# Nanobody mutations at the surface of an SRCR domain

The nanobody covers a loop-rich, largely acidic surface on a scavenger receptor cysteine-rich (SRCR) domain-containing protein from jawed vertebrates. All structures and binding changes described here are computed, not measured. Residues are numbered sequentially along each chain, without an antibody numbering scheme.

Target sequence: MPSAMPSPCSAPCILAALLFLWAQAQAQNEPAKIQLRLAGSKRKHNEGRVEVYYNGEWGTVCDDDFSIYAATVVCRELGYVEAVSWSPSAKFGQGEGRIWLDNVHCTGREVTLAECSSNGFGVSDCKHSEDVGVVCSTRRIPGFRFVGALANNVEVNHCHYSASPSKPSRS

Starting nanobody: QVQLQESGGGLVQPGGSLRLSCAASGSISRIYKMGWYRQAPGKQREPVAISYDDGSIEYAEPVKGRFTISRDNAQNKVYLQMNSLKPEDTAVYYCWLRDIGIYVKSWGQGTQVTVSS

Predicted complex (target, then binder):
């Protein structure tokens, strides 16, 4: 006959442990905190070189393995409905500093570029002559607001949701 | 479609040398860049050495002065001469290349390099 005597904290400890494991799983799955912007000269506001703010620095994304699915994630994170195209070989000019992402693989359903797989931040075999750019559609996601957008070649994404607190906050 | 075959990995004592070789075959028009990555247990894979079609070469800081990349464009081969090997060089070494105009990399299966006494 199996023991019918659970320990004094069996049920509450199991629930607390499951909640703790669930919380740890959520933290382990949370993507890196990033901001995006489109940069370059002589460009429309909905297009440009993709730049990523990570670890205190702006950097670029390499065109190796880049795709329309990754472009879609970038454009949506910037508040556009979808991507129209992407461009390799620094079509929007070479950036500077770090190349933050290389071999980016997205399904197109990610909320942030940071959720896509890659070599890891700062791991790259690229030069800035390989900086990727995107062209986003001119249609914007309803309720999305740009914060801190700058004139001249910079549009920085920053989500401020004025209606529901349930919308994700990304930097 | 490109196939990459590495060779030359193995076990070596600290301070020793190994020469890795990688042969590329299949549908290759012109190689833009090729080189070596490595992945140690529990770490992200990282670039080691890169050879570009314009003749420029880049090395990761931990291997500068010890490793030398070279390529034979006629035979579509790349080599990595590894000198003064250290235990921290222990990793699986992957050959890779990117054809010009094709933005998808091709990868080899990897070859194990182990540096221990």
């Amino acid at each position: 006959m199996p023991s019918a005597m659970p320990s004094p904290c069996s049920a509450p400890c199991i629930l607390a442990a499951l909640l703790f494991l669930w919380a740890q799983a959520q933290a382990q799955n949370e993507p890196a905190k990033i901001q995006l912007r489109l940069a370059g000269s002589k460009r429309k506001h909905n297009e440009g070189r993709v730049e990523v703010y990570y670890n205190g620095e702006w950097g670029t994304v390499c065109d190796d393995d880049f795709s329309i699915y990754a472009a879609t994630v970038v454009c949506r994170e910037l508040g556009y409905v979808e991507a129209v195209s992407w461009s390799p070989s620094a079509k929007f000019g070479q950036g500077e500093g770090r190349i933050w992402l290389d071999n980016v693989h997205c399904t197109g359903r990610e909320v942030t570029l940071a959720e896509c797989s890659s070599n890891g931040f700062g791991v790259s075999d690229c030069k800035h002559s390989e900086d990727v750019g995107v062209v986003c559609s001119t249609r914007r996601i309803p309720g999305f607001r740009f914060v801190g957008a700058l004139a001249n070649n910079v549009e920085v994404n920053h989500c401020h949701y004025s209606a529901s607190p349930s919308k994700p906050s990304r930097s | 479609q490109v196939q990459l075959q590495e060779s030359g990995g193995g076990l070596v004592q600290p301070g020793g040398s190994l020469r890795l070789s990688c042969a590329a075959s299949g549908s290759i028009s012109r190689i833009y860049k090729m080189g070596w990555y490595r992945q140690a247990p529990g770490k992200q894979r990282e670039p080691v050495a890169i050879s570009y079609d314009d003749g420029s070469i880049e090395y990761a800081e931990p291997v500068k002065g010890r490793f030398t990349i070279s390529r034979d464009n006629a035979q579509n081969k790349v080599y990595l001469q590894m000198n003064s090997l250290k235990p921290e060089d222990t990793a699986v070494y992957y050959c890779w290349l990117r054809d010009i105009g094709i933005y998808v990399k091709s990868w080899g299966q990897g070859t194990q390099v182990t540096v221990s006494s």

In the starting model, the target's Asp63, Asp64, Asp102, Asp125 and Glu130 form salt bridges with basic side chains in the nanobody's CDR1 and CDR3 loops. The target's Lys127 faces CDR2. Each candidate is made from the best design so far and compared with it.

## Y32F

The Y32F variant is predicted to bind the target better than the starting design. Binder Tyr32, in CDR1, rests against target Glu130, and phenylalanine keeps that contact. The lost hydroxyl has no hydrogen bond to the target here, but the contacts do not explain the gain. Y32F is carried forward.

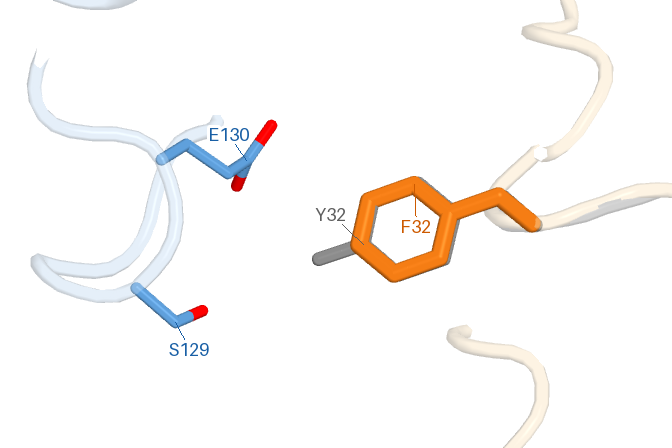
Y32F near target Ser129 and Glu130, with the old side chain gray, the new one orange and target residues blue. Each close-up shows one of several predicted models, with close polar atoms joined by dashes; only those that persist from model to model count as bonds in the text.

## Y52W/D54Q

The predicted effect of Y52W/D54Q is that binding gets neither stronger nor weaker. In CDR2, Tyr52 lies against target Lys127 and hydrogen-bonds to the backbone of target Asp125. Tryptophan keeps only the lysine contact. Binder Asp54 forms a salt bridge with the same lysine, whereas glutamine finds no lasting partner. The larger ring may offset these losses, or they may cost little. Neither mutation is kept.

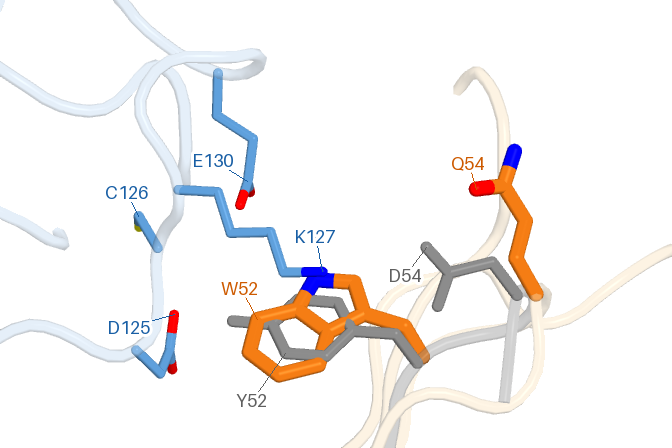
Y52W/D54Q beside target Asp125, Cys126, Lys127 and Glu130.

## Y52Q

Y52Q is expected to weaken binding greatly. Glutamine can form hydrogen bonds, but it lacks the flat ring that Tyr52 sets against target Lys127. The variant cannot be placed reliably on the target, so its contacts are unknown. Loss of the ring is a plausible cause, and Tyr52 stays.

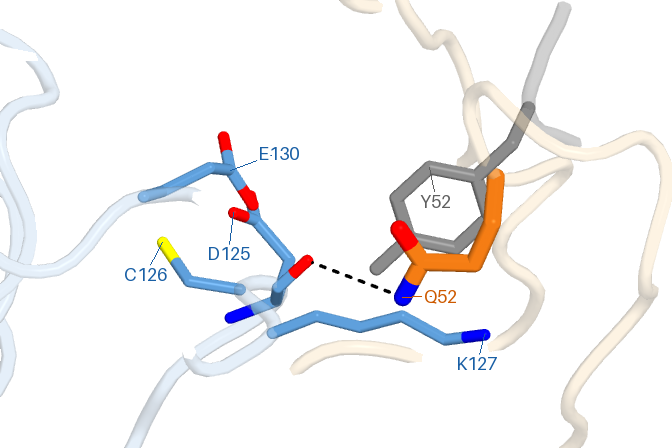
Y52Q beside target Asp125, Cys126, Lys127 and Glu130.

## K33G

Consider K33G, which sharply worsens predicted binding. Lys33, in CDR1, forms salt bridges with target Asp64, Asp125 and Glu130 and a hydrogen bond to the Asp125 backbone. Glycine offers neither charge nor reach, and no dependable complex emerges. The lysine probably anchors the binder among these acids, and it is retained.

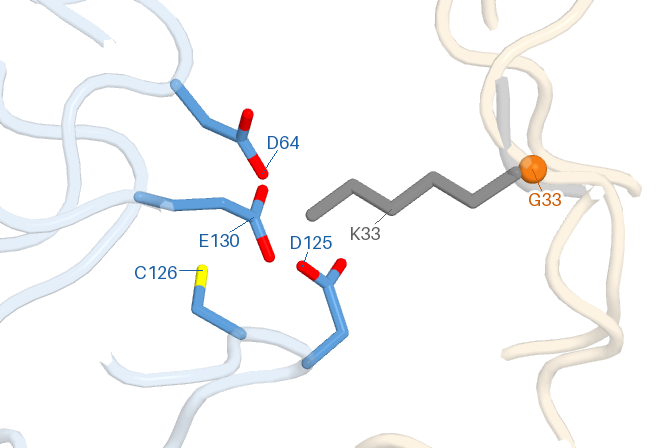
K33G laid onto the earlier design's pose, with target Asp64, Asp125, Cys126 and Glu130.

## S56W

The S56W variant is a far worse predicted binder than the best design so far. Ser56, in CDR2, hydrogen-bonds to target Lys127. With tryptophan, the binding geometry becomes uncertain. The bulky ring removes the serine hydroxyl and may crowd the lysine, so the mutation is dropped.

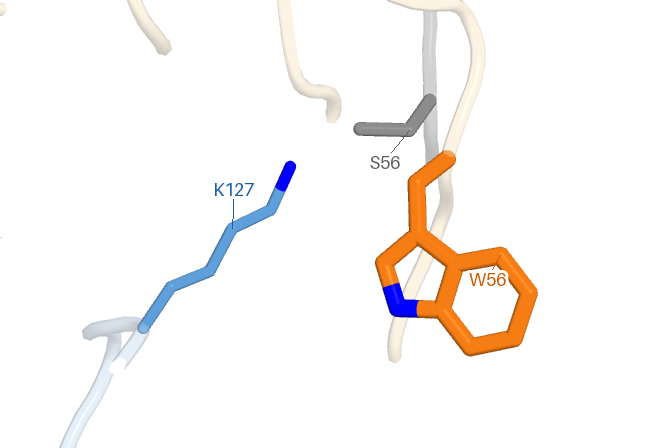
S56W next to target Lys127.

## Y52F/I100V

The predicted effect of Y52F/I100V is that binding gets stronger. Phe52 gives up the hydrogen bond to the target's Asp125 backbone but still lies against Lys127, which suggests that the ring matters more than the hydroxyl. Position 100, in CDR3, has no persistent target contact as either isoleucine or valine. The gain cannot be assigned to one mutation, and both are carried forward.

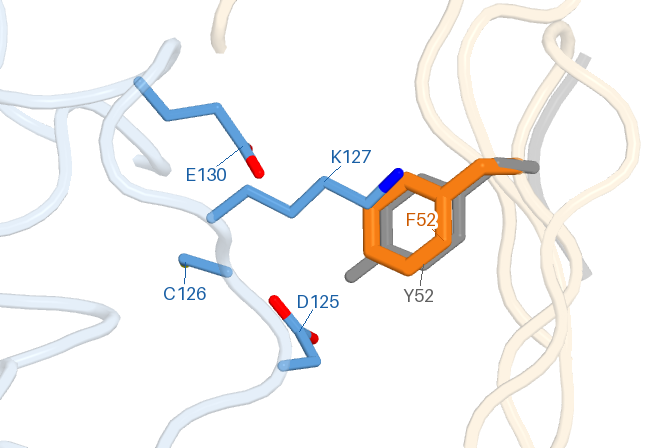
Y52F beside target Asp125, Cys126, Lys127 and Glu130.

## R98K

R98K is expected to weaken binding. Arg98, in CDR3, forms salt bridges with target Asp63, Asp64 and Glu130. Lysine preserves them and also presses against Asp64. Elsewhere, however, binder Tyr103 loses its hydrogen bond to target Ser89, and binder Lys105 no longer nestles against target Asn103. Arginine's longer reach and broad guanidinium group may hold the loop in a better position. Arg98 stays.

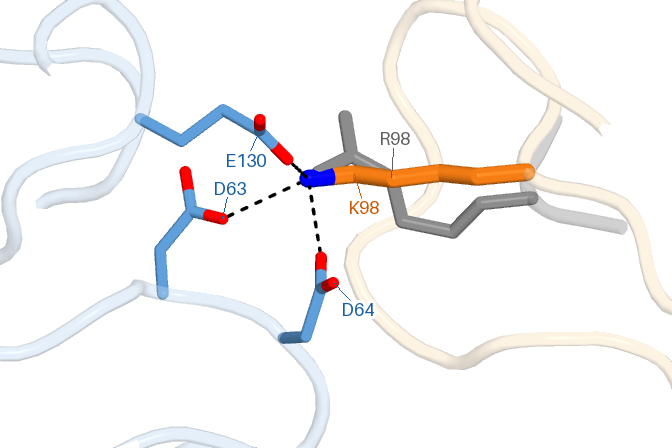
R98K among target Asp63, Asp64 and Glu130.

## F32Y/D99E

Consider F32Y/D99E, which improves modelled binding. The restored Tyr32 still rests against target Glu130 and now hydrogen-bonds to it, unlike in the starting design. Position 99, in CDR3, stays clear of steady target contact with either acid. The new bond may help, but removing this hydroxyl was favorable earlier, so its value may depend on the surrounding residues, or the gain may come from Glu99. Both mutations are carried forward.

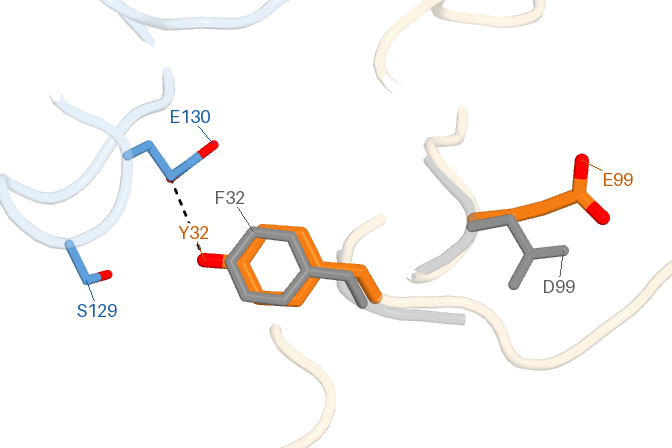
F32Y/D99E with target Ser129 and Glu130.

## D54Y/Y103E

The D54Y/Y103E variant is predicted to bind far worse than the best design so far. D54Y removes the charge that pairs with target Lys127. Tyr103, in CDR3, lies against target Asp63, Trp86 and Pro88, hydrogen-bonds to Ser89 and forms a backbone-to-backbone hydrogen bond with Asp65. Glutamate replaces its ring with a negative charge near target acids, which may be repulsive. The variant has no trustworthy placement, and either mutation could be responsible. Neither is kept.

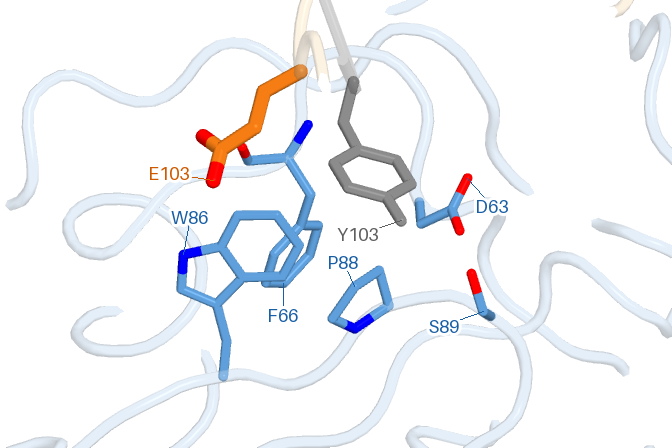
Y103E laid onto the earlier design's pose, with target Asp63, Phe66, Trp86, Pro88 and Ser89.

## F52M

The computed effect of F52M is that binding gets much weaker. Methionine still touches target Lys127, but binder Tyr32 loses its hydrogen bond to target Glu130. Hydrophobic contact alone thus appears insufficient at position 52. A rigid aromatic face can support the lysine's aliphatic chain and attract its charge in ways that flexible methionine cannot. Phe52 stays.

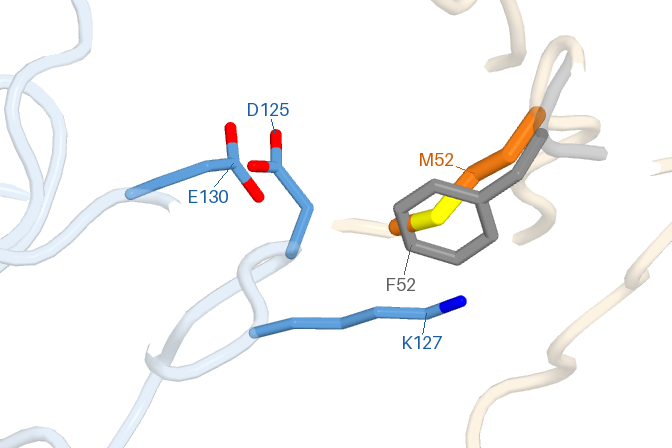
F52M beside target Asp125, Lys127 and Glu130.

## K33R/D54R

K33R/D54R is expected to weaken binding severely, and its position on the target is unresolved. Arg33 keeps the positive charge but may not fit where lysine sits among target Asp64, Asp125 and Glu130. Arg54 replaces the salt bridge to target Lys127 with a potential repulsion. The two effects cannot be separated, and both mutations are dropped.

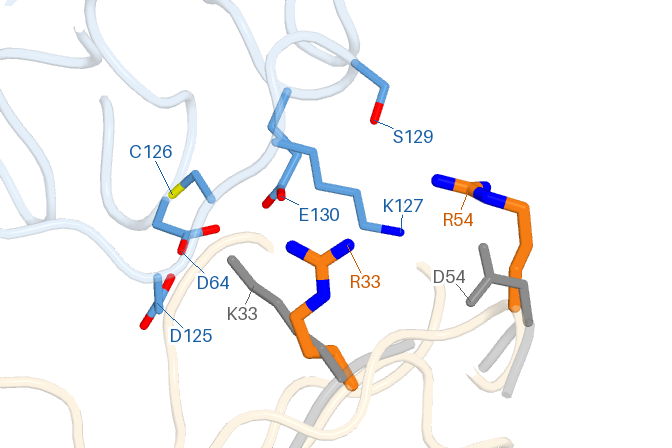
K33R/D54R laid onto the earlier design's pose, with target Asp64, Asp125, Cys126, Lys127, Ser129 and Glu130.

## F52L/R98Q

Consider F52L/R98Q, which greatly worsens computed binding. Leucine removes the ring beside target Lys127, and glutamine removes the charge that pairs with target Asp63, Asp64 and Glu130. No reliable complex is obtained. Earlier single mutations show that both positions are sensitive, so either change could contribute. Neither is kept.

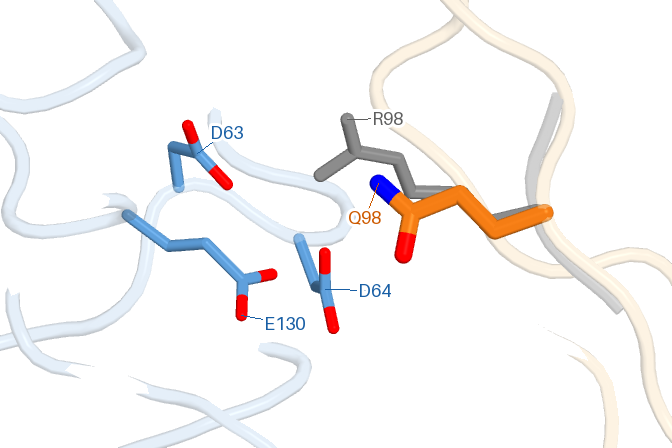
R98Q laid onto the earlier design's pose, with target Asp63, Asp64 and Glu130.

## Y32F/F52I

The Y32F/F52I variant is a much poorer predicted binder than the best design so far. Phe32 remains against target Glu130 but cannot hydrogen-bond to it, and Ile52 only grazes target Lys127. Binder Lys33 also loses its hydrogen bond to the target's Asp125 backbone, and binder Ser56 loses its bond to Lys127. Since Y32F alone was favorable earlier, the missing ring at position 52 is the likelier cause, although this pair does not isolate it. Both mutations are dropped.

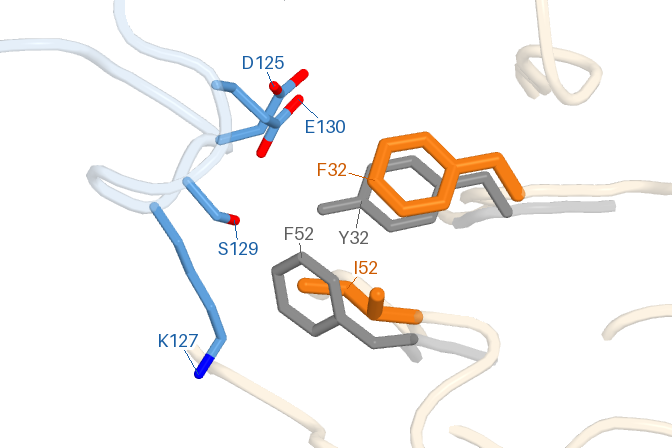
Y32F/F52I with target Asp125, Lys127, Ser129 and Glu130.

## I50A/F52Q

The predicted effect of I50A/F52Q is that binding gets far weaker. Ile50, in CDR2, sits against target Asp125, which the smaller alanine may not reach, while Gln52 again leaves target Lys127 without an aromatic partner. The model settles on no convincing arrangement. Glutamine at position 52 was already damaging alone, so the cost of I50A is unknown. Neither is kept.

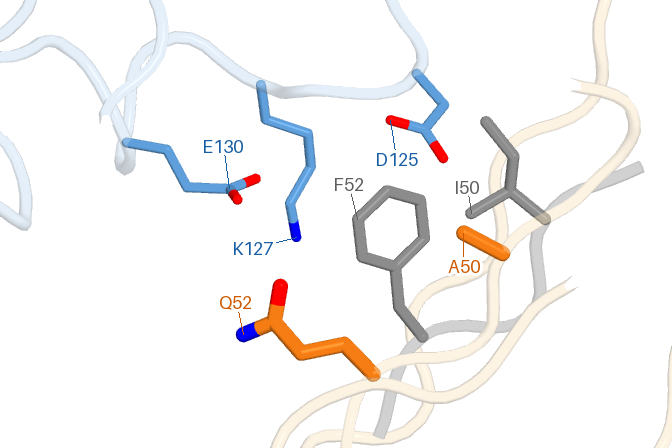
I50A/F52Q with target Asp125, Lys127 and Glu130.

## F52Y/S56T

F52Y/S56T is expected to weaken binding. Tyr52 keeps the contact with target Lys127 and regains the hydrogen bond to the Asp125 backbone. Thr56, however, makes only marginal contact with the lysine to which serine was hydrogen-bonded, perhaps because its methyl group reorients the hydroxyl. Binder Tyr32 also loses its bond to target Glu130. Either mutation may account for the decline, and both are dropped.

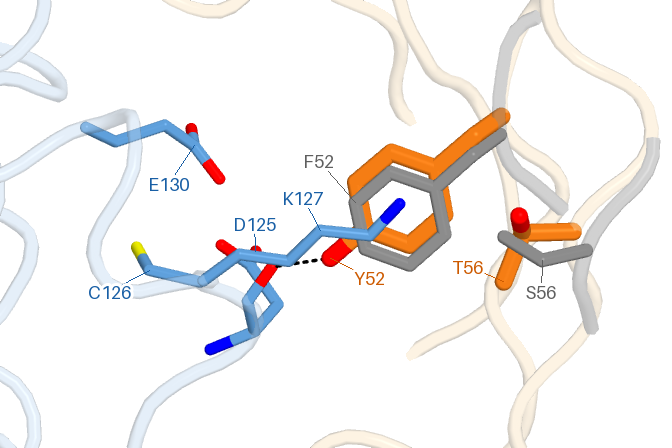
F52Y/S56T beside target Asp125, Cys126, Lys127 and Glu130.

## Final design

The best design overall is the F32Y/D99E candidate. Because position 32 has returned to tyrosine, it differs from the start only by Y52F/D99E/I100V. It is predicted to bind far better than the starting nanobody, with moderate confidence in the modelled interface.

Final sequence: QVQLQESGGGLVQPGGSLRLSCAASGSISRIYKMGWYRQAPGKQREPVAISFDDGSIEYAEPVKGRFTISRDNAQNKVYLQMNSLKPEDTAVYYCWLREVGIYVKSWGQGTQVTVSS

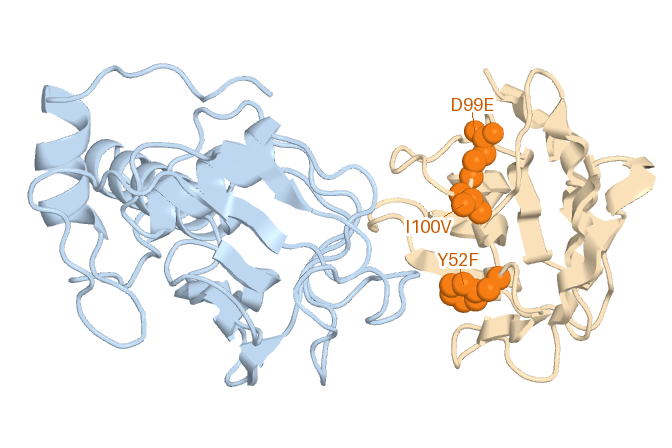
The final complex, with the target pale blue, the binder pale orange and the side chains that differ from the start as orange spheres.

## What the target wants from a binder

The predictions favor positive charges facing the target's acidic loops, specifically lysine at binder position 33 and arginine at 98. Binder Lys105 also forms salt bridges with target Asp64, Asp102 and Asp125, although it is never varied. Binder Tyr37, Ile50 and Trp96 surround target Asp125, binder Pro47 meets target Val123, and binder Tyr103 covers target Trp86 and Pro88. None of these is tested alone.

Beside target Lys127, the predictions favor an aromatic ring at binder position 52, with phenylalanine in the best design, and a small hydrogen-bonding serine at 56. Binder Asp54 complements the lysine's charge, but its loss is tolerated alongside Trp52. At position 32, either tyrosine or phenylalanine can lie against target Glu130. Binder Glu99 and Val100 accompany predicted gains without steady target contact, and their individual roles are unresolved.

The changes to avoid, on these predictions, are a non-aromatic residue at position 52, removal of the Lys33 side chain, lysine in place of Arg98 and a bulky residue at 56. Placing like charges opposite each other, as with Arg54 or Glu103, also looks unfavorable, though that evidence comes only from paired mutations.